# Nanobody substitutions against a DUF2185 protein

The target is a DUF2185 domain-containing protein from Bacteroidota, and the sequence used may represent a single domain of it.

Target sequence: MEFKFRDTKDKAVFTCNHVLKDGHPVLSVTHDSDGDWQFLCGKNSHTEEDAKIISLENAVALDPTVNQLFEMPVGVRAERKAIGEKWNPFRIG

Starting nanobody: EVQLVESGGGLVQPGGSLTLSCAASGSTFGIYQMAWYRQAPGKKRELVAGISDDGLTGYMDSVKGRFTISRDNAKNSVYLQMNSLRAEDTAVYYCAARDGKAPIGRFDYWGQGTLVTVSS

Structure prediction before any mutation:
């Protein structure tokens, strides 16, 4: 399985239950200013009750297309409309 | 509300080991996801390890292979086993909890901290 991130595979990251349990593709990826990653489904009704801590390797296994963002710097979020669509990165903060 | 109390910090030589414990008071139902953070003087607080309500775990890069997070839901407790300690692990370690109402990546409940000093 391809793993392009420079962070360790065991790195703690966040996802939502829609991605983790329901098979939803990752539509929003955040690399926050602290160096933490979030891999989310991007739904507007999303709540913290959906959030789960997992390993970065697990996040990549759930949606390998996130490998495209392996060089995304801190302070940036990337969003897309659907799997296979172009990532649109922007600065957060 | 939940209260978190850390214990197990102390002075240890490089290469040594410590086990940190965090006891949560309140309903066992109120324990969702747990994490250990640390803060060294002059540095930002950083996520060291996290464990989900389902037992999934993740770690910061510099502690991989040396630290292990675990939980005992019957005792409302979370633990951090720290092995092969290094000087850069010196910090105040905080237990943190979230119940799903906080923004993603934020923990609303925090302990007072326990100091770990790694020095020869």
């Amino acid at each position: 399985m391809e793993f392009k991130f420079r962070d360790t595979k065991d790195k703690a990251v966040f996802t939502c239950n829609h991605v983790l349990k329901d098979g939803h593709p990752v539509l929003s990826v955040t690399h926050d200013s602290d160096g933490d990653w979030q891999f989310l489904c991007g739904k507007n009704s999303h709540t913290e009750e959906d959030a789960k801590i997992i390993s970065l390797e697990n996040a990549v296994a759930l949606d390998p297309t996130v490998n495209q963002l392996f060089e995304m710097p801190v302070g940036v979020r990337a969003e897309r409309k659907a799997i296979g669509e172009k990532w649109n990165p922007f600065r957060i903060g | 509300e939940v209260q978190l109390v850390e214990s197990g910090g102390g002075l240890v030589q490089p290469g040594g080991s410590l086990t940190l414990s965090c006891a949560a008071s309140g309903s066992t139902f109120g324990i969702y996801q747990m994490a250990w953070y640390r803060q060294a003087p002059g540095k930002k607080r950083e996520l060291v390890a996290g464990i989900s309500d389902d037992g999934l775990t993740g770690y910061m890069d510099s502690v991989k292979g040396r630290f292990t997070i675990s939980r005992d839901n019957a005792k409302n407790s979370v633990y951090l086993q720290m092995n092969s300690l290094r000087a850069e692990d010196t910090a105040v370690y905080y237990c943190a909890a979230r119940d799903g109402k906080a923004p993603i990546g934020r923990f609303d409940y925090w302990g007072q901290g326990t100091l770990v000093t790694v020095s020869s």

The target site includes strands bearing the nonpolar residues Phe14, Leu40, Ala51 and Ile53 alongside Gln38 and Lys52. Loops add acidic residues such as Asp7, Glu49 and Asp50, and a helix supplies Leu20 and Lys21.

All structures and binding changes here come from a model's assessment of each variant's interface, and none is measured. Numbering runs sequentially along each chain rather than following an antibody scheme. Each step modifies the current lead, initially the starting nanobody, which the model cannot place reliably on the target.

## 1. Asp53Glu and Ala102Tyr

Combining Asp53Glu in the nanobody's CDR2 loop with Ala102Tyr in its CDR3 loop sends computed binding down. One substitution lengthens an acidic side chain, and the other replaces a methyl group with a bulky aromatic one. Neither design has a dependable pose, so contacts cannot explain the decline.

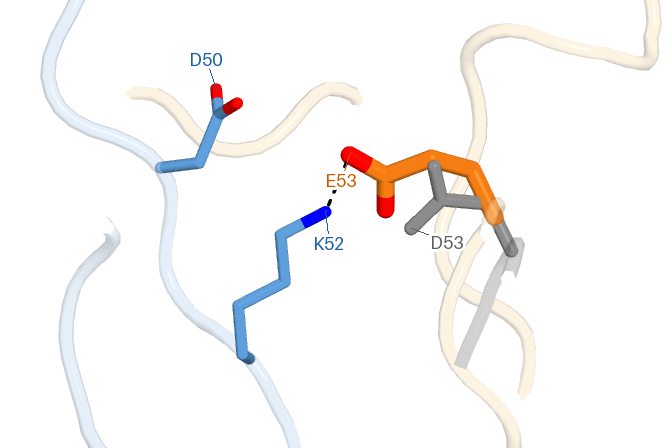
Binder substitution Asp53Glu is shown with target Asp50 and Lys52, with the old side chain gray, the new one orange and target residues blue. In every panel, a dashed line is a polar contact in that particular model; the discussion ignores those that don't recur across predictions.

## 2. Gly50Leu and Ile104Asn

With Gly50Leu in CDR2 and Ile104Asn in CDR3, the modelled interface deteriorates. Leucine adds bulk where there was no side chain, while asparagine makes a nonpolar position polar. Placement remains uncertain, and either change could be responsible.

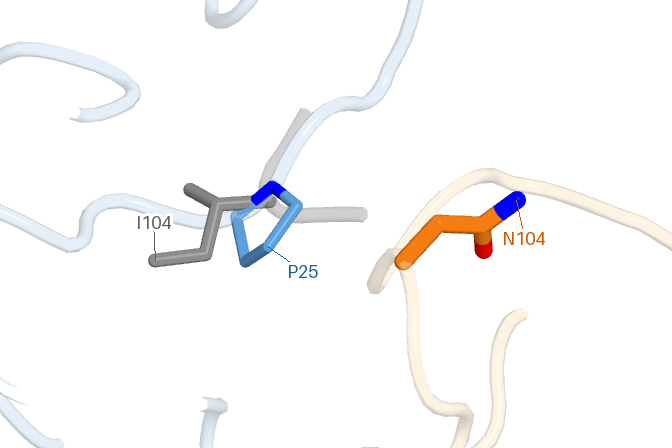
Ile104Asn appears with target Pro25, with the old binder laid onto the new pose.

## 3. Asp53Tyr and Leu56Phe

The CDR2 pair Asp53Tyr and Leu56Phe is predicted to destabilize the complex. The loop loses a negative charge and gains aromatic rings. Such rings can bury considerable surface when they meet a matching shape, but no convincing binding arrangement emerges here.

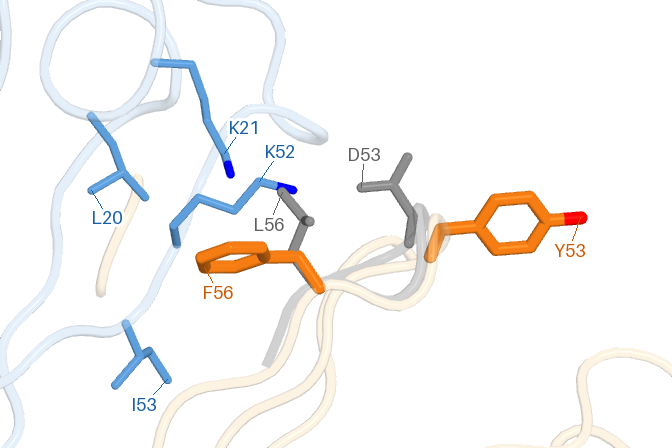
Asp53Tyr and Leu56Phe appear with target Leu20, Lys21, Lys52 and Ile53, with the old binder superimposed on the new pose.

## 4. Gly58Met

The Gly58Met variant, altered in CDR2, is expected to be a weaker binder. Methionine needs more room than glycine and permits fewer backbone conformations. Either could matter, though the pose is too uncertain to tell.

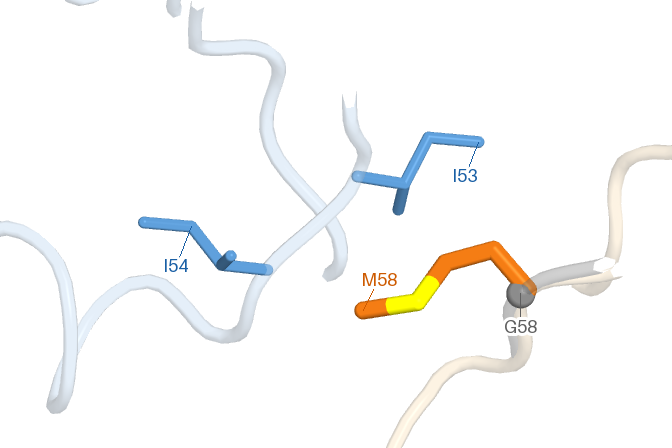
Gly58Met is drawn with target Ile53 and Ile54, with the old binder overlaid on the new pose.

## 5. Leu56Ile and Ile104Pro

Computed binding falls when Leu56Ile in CDR2 accompanies Ile104Pro in CDR3. Isoleucine moves a branch closer to the backbone, and proline ties the backbone into a ring. Both restrict local conformation, but this unsettled model cannot separate their effects.

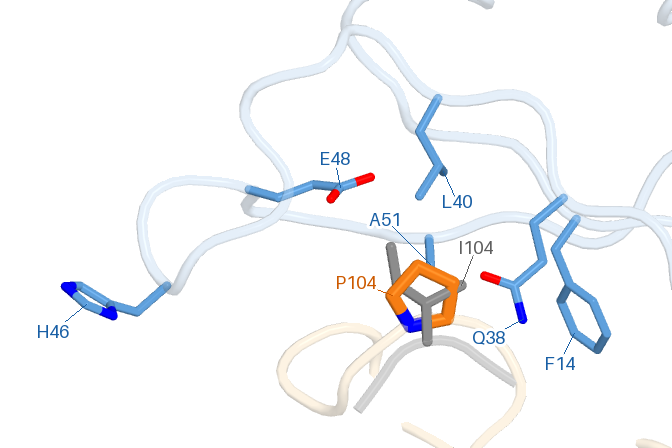
Ile104Pro is shown with target Phe14, Gln38, Leu40, His46, Glu48 and Ala51.

## 6. Ile104Thr

Ile104Thr makes the modelled interface deteriorate. Threonine keeps the branching at this CDR3 position but is smaller and carries a hydroxyl. Lost nonpolar surface is a possible cause, with no trustworthy contacts to confirm it.

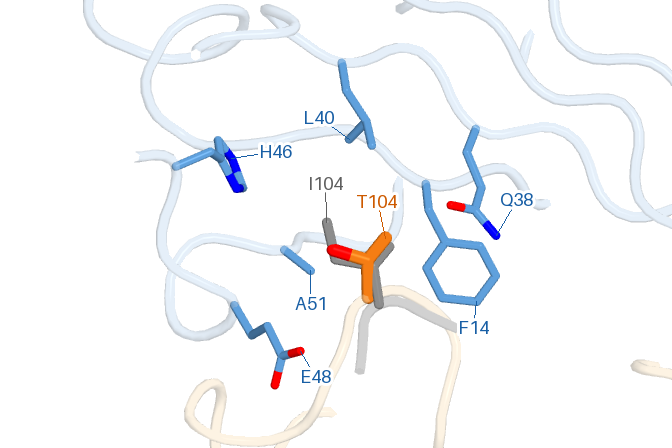
Ile104Thr is shown with target Phe14, Gln38, Leu40, His46, Glu48 and Ala51.

## 7. Gly50Thr

Gly50Thr in CDR2 is predicted to destabilize the complex. Both variants that add a side chain here fare worse, which may reflect a need for glycine's small size or flexibility. Only threonine is tested alone, however, and the nanobody's position remains unresolved.

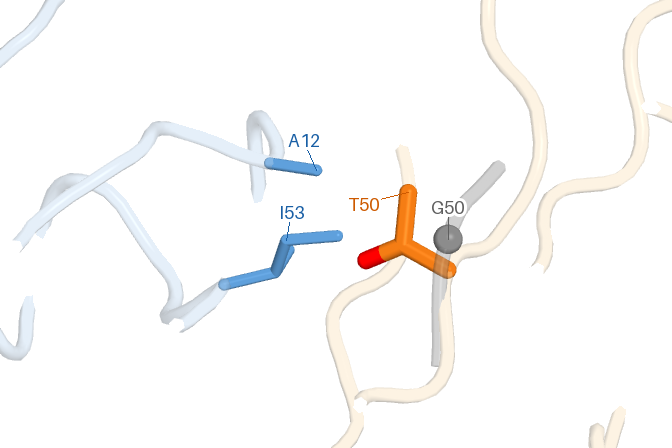
Gly50Thr appears with target Ala12 and Ile53.

## 8. Ala102Arg and Pro103Lys

Together, Ala102Arg and Pro103Lys lower computed binding. They put long, positive side chains into CDR3 and remove proline's backbone constraint. Although the target has acidic loops, the added charge does not yield a well-defined complex.

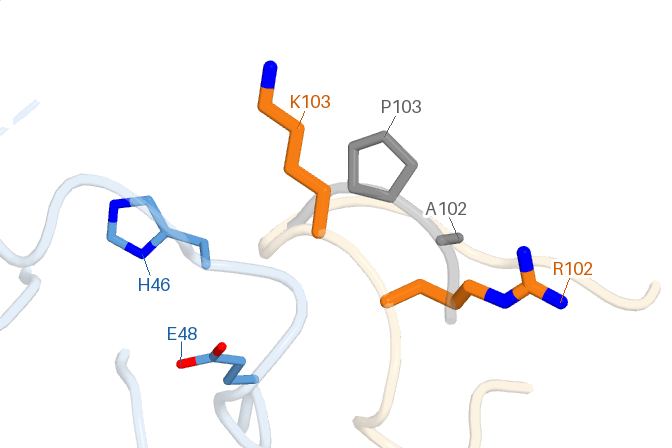
Ala102Arg and Pro103Lys are drawn with target His46 and Glu48.

## 9. Leu56Ala

Leu56Ala is expected to give a weaker binder. It trims most of a nonpolar CDR2 side chain, though without a reliable pose no particular lost contact can be blamed. The starting nanobody is still the current lead.

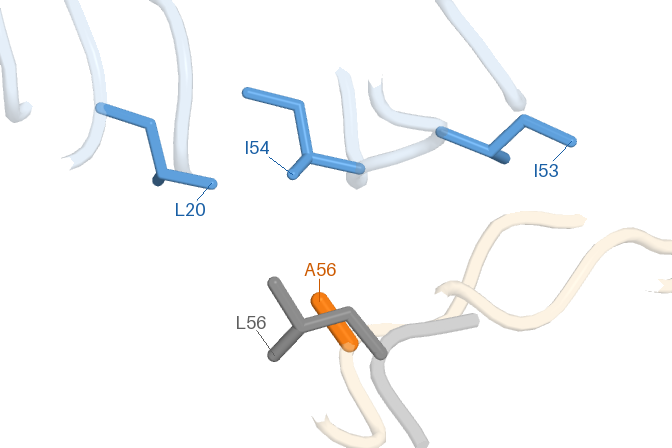
Leu56Ala appears with target Leu20, Ile53 and Ile54.

## 10. Ser52Asn

With Ser52Asn in CDR2, the modelled interface improves greatly, and this variant becomes the current lead. The nanobody now adopts a well-defined pose, in which its Asn52 rests against target Ile53 and hydrogen-bonds to that residue's backbone.

Asparagine reaches farther than serine, and its amide can both donate and accept hydrogen bonds. That plausibly suits the exposed backbone of a target strand and helps fix the nanobody's orientation.

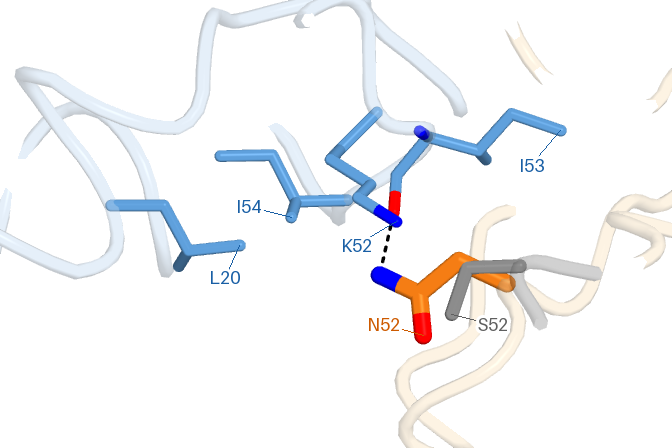
Ser52Asn is shown with target Leu20, Lys52, Ile53 and Ile54.

## 11. Asp54Thr and Lys101Arg

Adding Asp54Thr in CDR2 and Lys101Arg in CDR3 brings computed binding down. Binder Asp54 forms a salt bridge with target Lys21, whereas neutral threonine only grazes it. At binder position 101, lysine brushes target Glu48, and arginine makes similarly faint contact with Glu48 and Glu49. The lost salt bridge is a plausible cost, but arginine may also contribute. Neither substitution is kept.

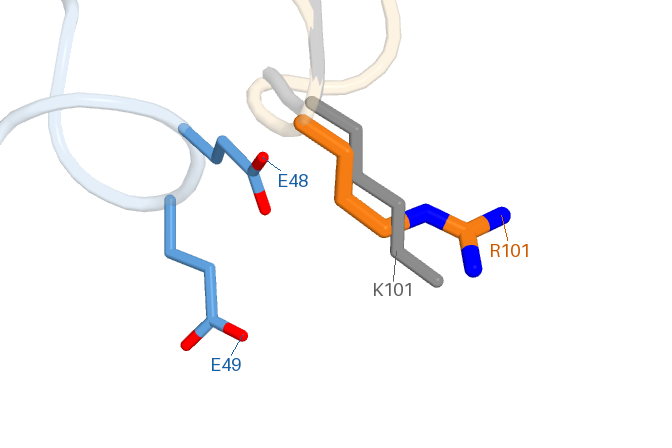
Lys101Arg is drawn with target Glu48 and Glu49.

## 12. Ile104Pro

On its own, Ile104Pro is predicted to stabilize the complex, and it joins Ser52Asn in the current lead. Proline sits against the same target residues as isoleucine: Phe14, Gln38, Leu40 and Ala51. Elsewhere, binder framework residue Asp61 gains contact with target Asp7.

Since the local partners are unchanged, proline may help by stiffening CDR3 while still covering this largely nonpolar patch. In step 5 it came with Leu56Ile and without Asn52, so either difference could account for the opposite outcome.

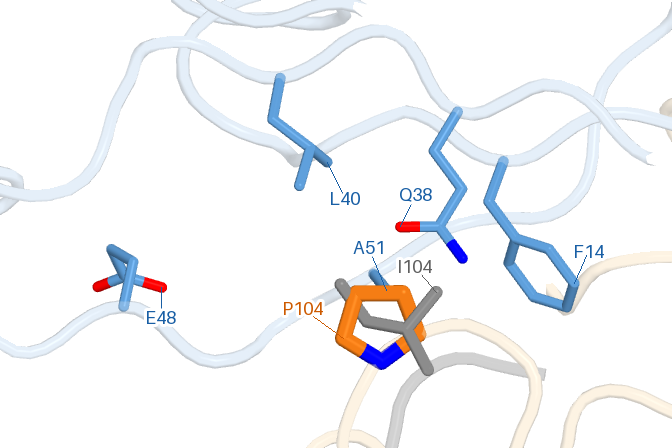
Ile104Pro appears with target Phe14, Gln38, Leu40, Glu48 and Ala51.

## 13. Lys101Arg

Computed binding drops sharply with Lys101Arg alone. Binder Lys101 only skims target Glu49 in the current lead, yet with arginine the model can no longer place the nanobody reliably. The charge is preserved, so arginine's broader end group may be at fault, but such a marginal contact does not explain so large a loss.

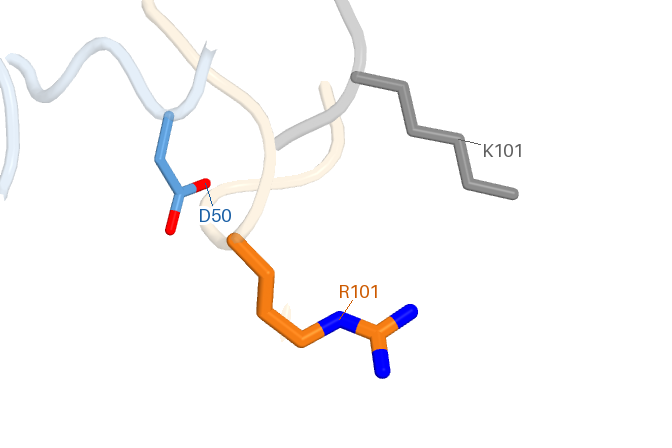
Lys101Arg is shown with target Asp50, with the variant laid onto the earlier design's pose.

## 14. Phe107Val

The modelled interface deteriorates with Phe107Val in CDR3. Binder Phe107 lies against target Phe14 and Ile53, while valine makes no consistent target contact. Binder Leu56 gains contact with target Ile54, and binder Asp61 loses its contact with target Asp7. Valine is probably too short to reach the nonpolar surface that the ring covers, and phenylalanine stays.

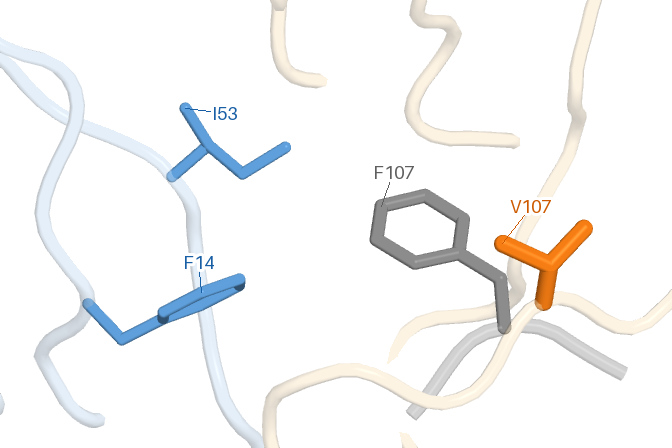
Phe107Val appears with target Phe14 and Ile53.

## 15. Lys101His

Lys101His leaves computed binding essentially unchanged. A glancing contact with target Glu49 gives way to an equally light one with target Asp50. Histidine is mostly uncharged at neutral pH, which suggests that this CDR3 position does not need a positive charge. The current lead retains lysine.

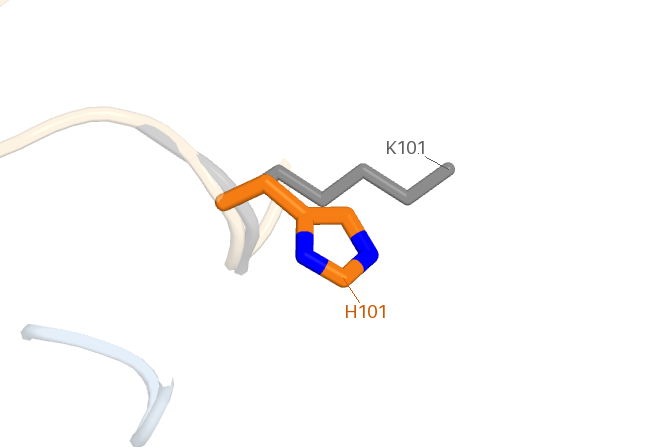
Lys101His is shown with no target residue close enough to be drawn.

## 16. Arg98Met and Gly100Ala

The variant carrying Arg98Met and Gly100Ala, both in CDR3, is expected to be a stronger binder and becomes the current lead. Methionine keeps arginine's contact with target Phe14 but gives up its hydrogen bond to the backbone of target Ala51. Alanine, like glycine, only brushes target Glu49 and Asp50.

Nearby, binder Ala102 gains backbone-to-backbone hydrogen bonds with target Glu49 and Ala51, while binder Lys44 loses a salt bridge to target Asp34. Uncharged methionine suits an aromatic neighbor, and alanine limits backbone freedom, so the pair may settle CDR3 against the target's main chain. Neither substitution can be credited separately.

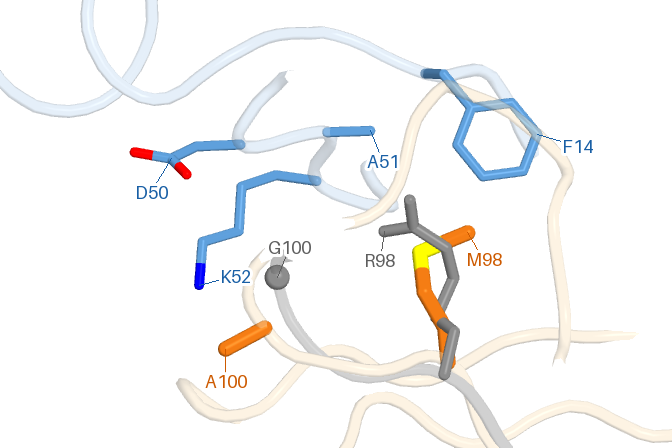
Arg98Met and Gly100Ala are drawn with target Phe14, Asp50, Ala51 and Lys52.

## The resulting design

The best design in the series carries Ser52Asn, Arg98Met, Gly100Ala and Ile104Pro. Its interface is modelled with confidence, and it is predicted to bind far better than the starting nanobody.

Final sequence: EVQLVESGGGLVQPGGSLTLSCAASGSTFGIYQMAWYRQAPGKKRELVAGINDDGLTGYMDSVKGRFTISRDNAKNSVYLQMNSLRAEDTAVYYCAAMDAKAPPGRFDYWGQGTLVTVSS

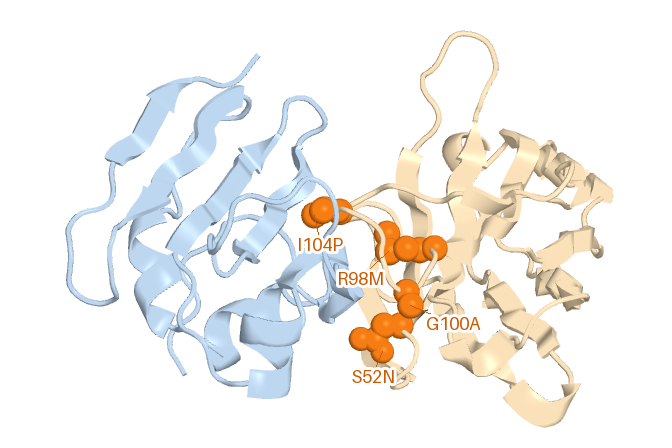
The whole final complex shows the target in pale blue and the binder in pale orange, with side chains that differ from the start as orange spheres.

## What this target wants from a binder

The predictions favor a binder that hydrogen-bonds to the target backbone around Glu49, Ala51 and Ile53. Binder Asn52, the clearest individual gain, and Gln33 in CDR1 do this with amide side chains, while Ala102 uses its own backbone.

Beside these bonds, the models favor nonpolar cover for the target strands: binder Met98 against Phe14, a compact Pro104 against Phe14, Gln38 and Ala51, and a large aromatic Phe107 against Ile53.

Acidic binder residues complement the target's lysines, with Asp53 pairing with Lys52, Asp54 with Lys21, and Asp61 with Lys11. Binder Tyr59 adds backbone hydrogen bonds to target Asp10 and Ala12, and binder Asp61 and Lys64 contact target Thr8. These roles come from the final model and are not tested by single substitutions.

The predictions argue against arginine at binder position 101, although histidine is tolerated, and against shrinking Phe107 to valine. More tentatively, because those poses are uncertain, they favor keeping the binder's Gly50, Gly58 and Leu56 and avoiding a polar side chain at position 104.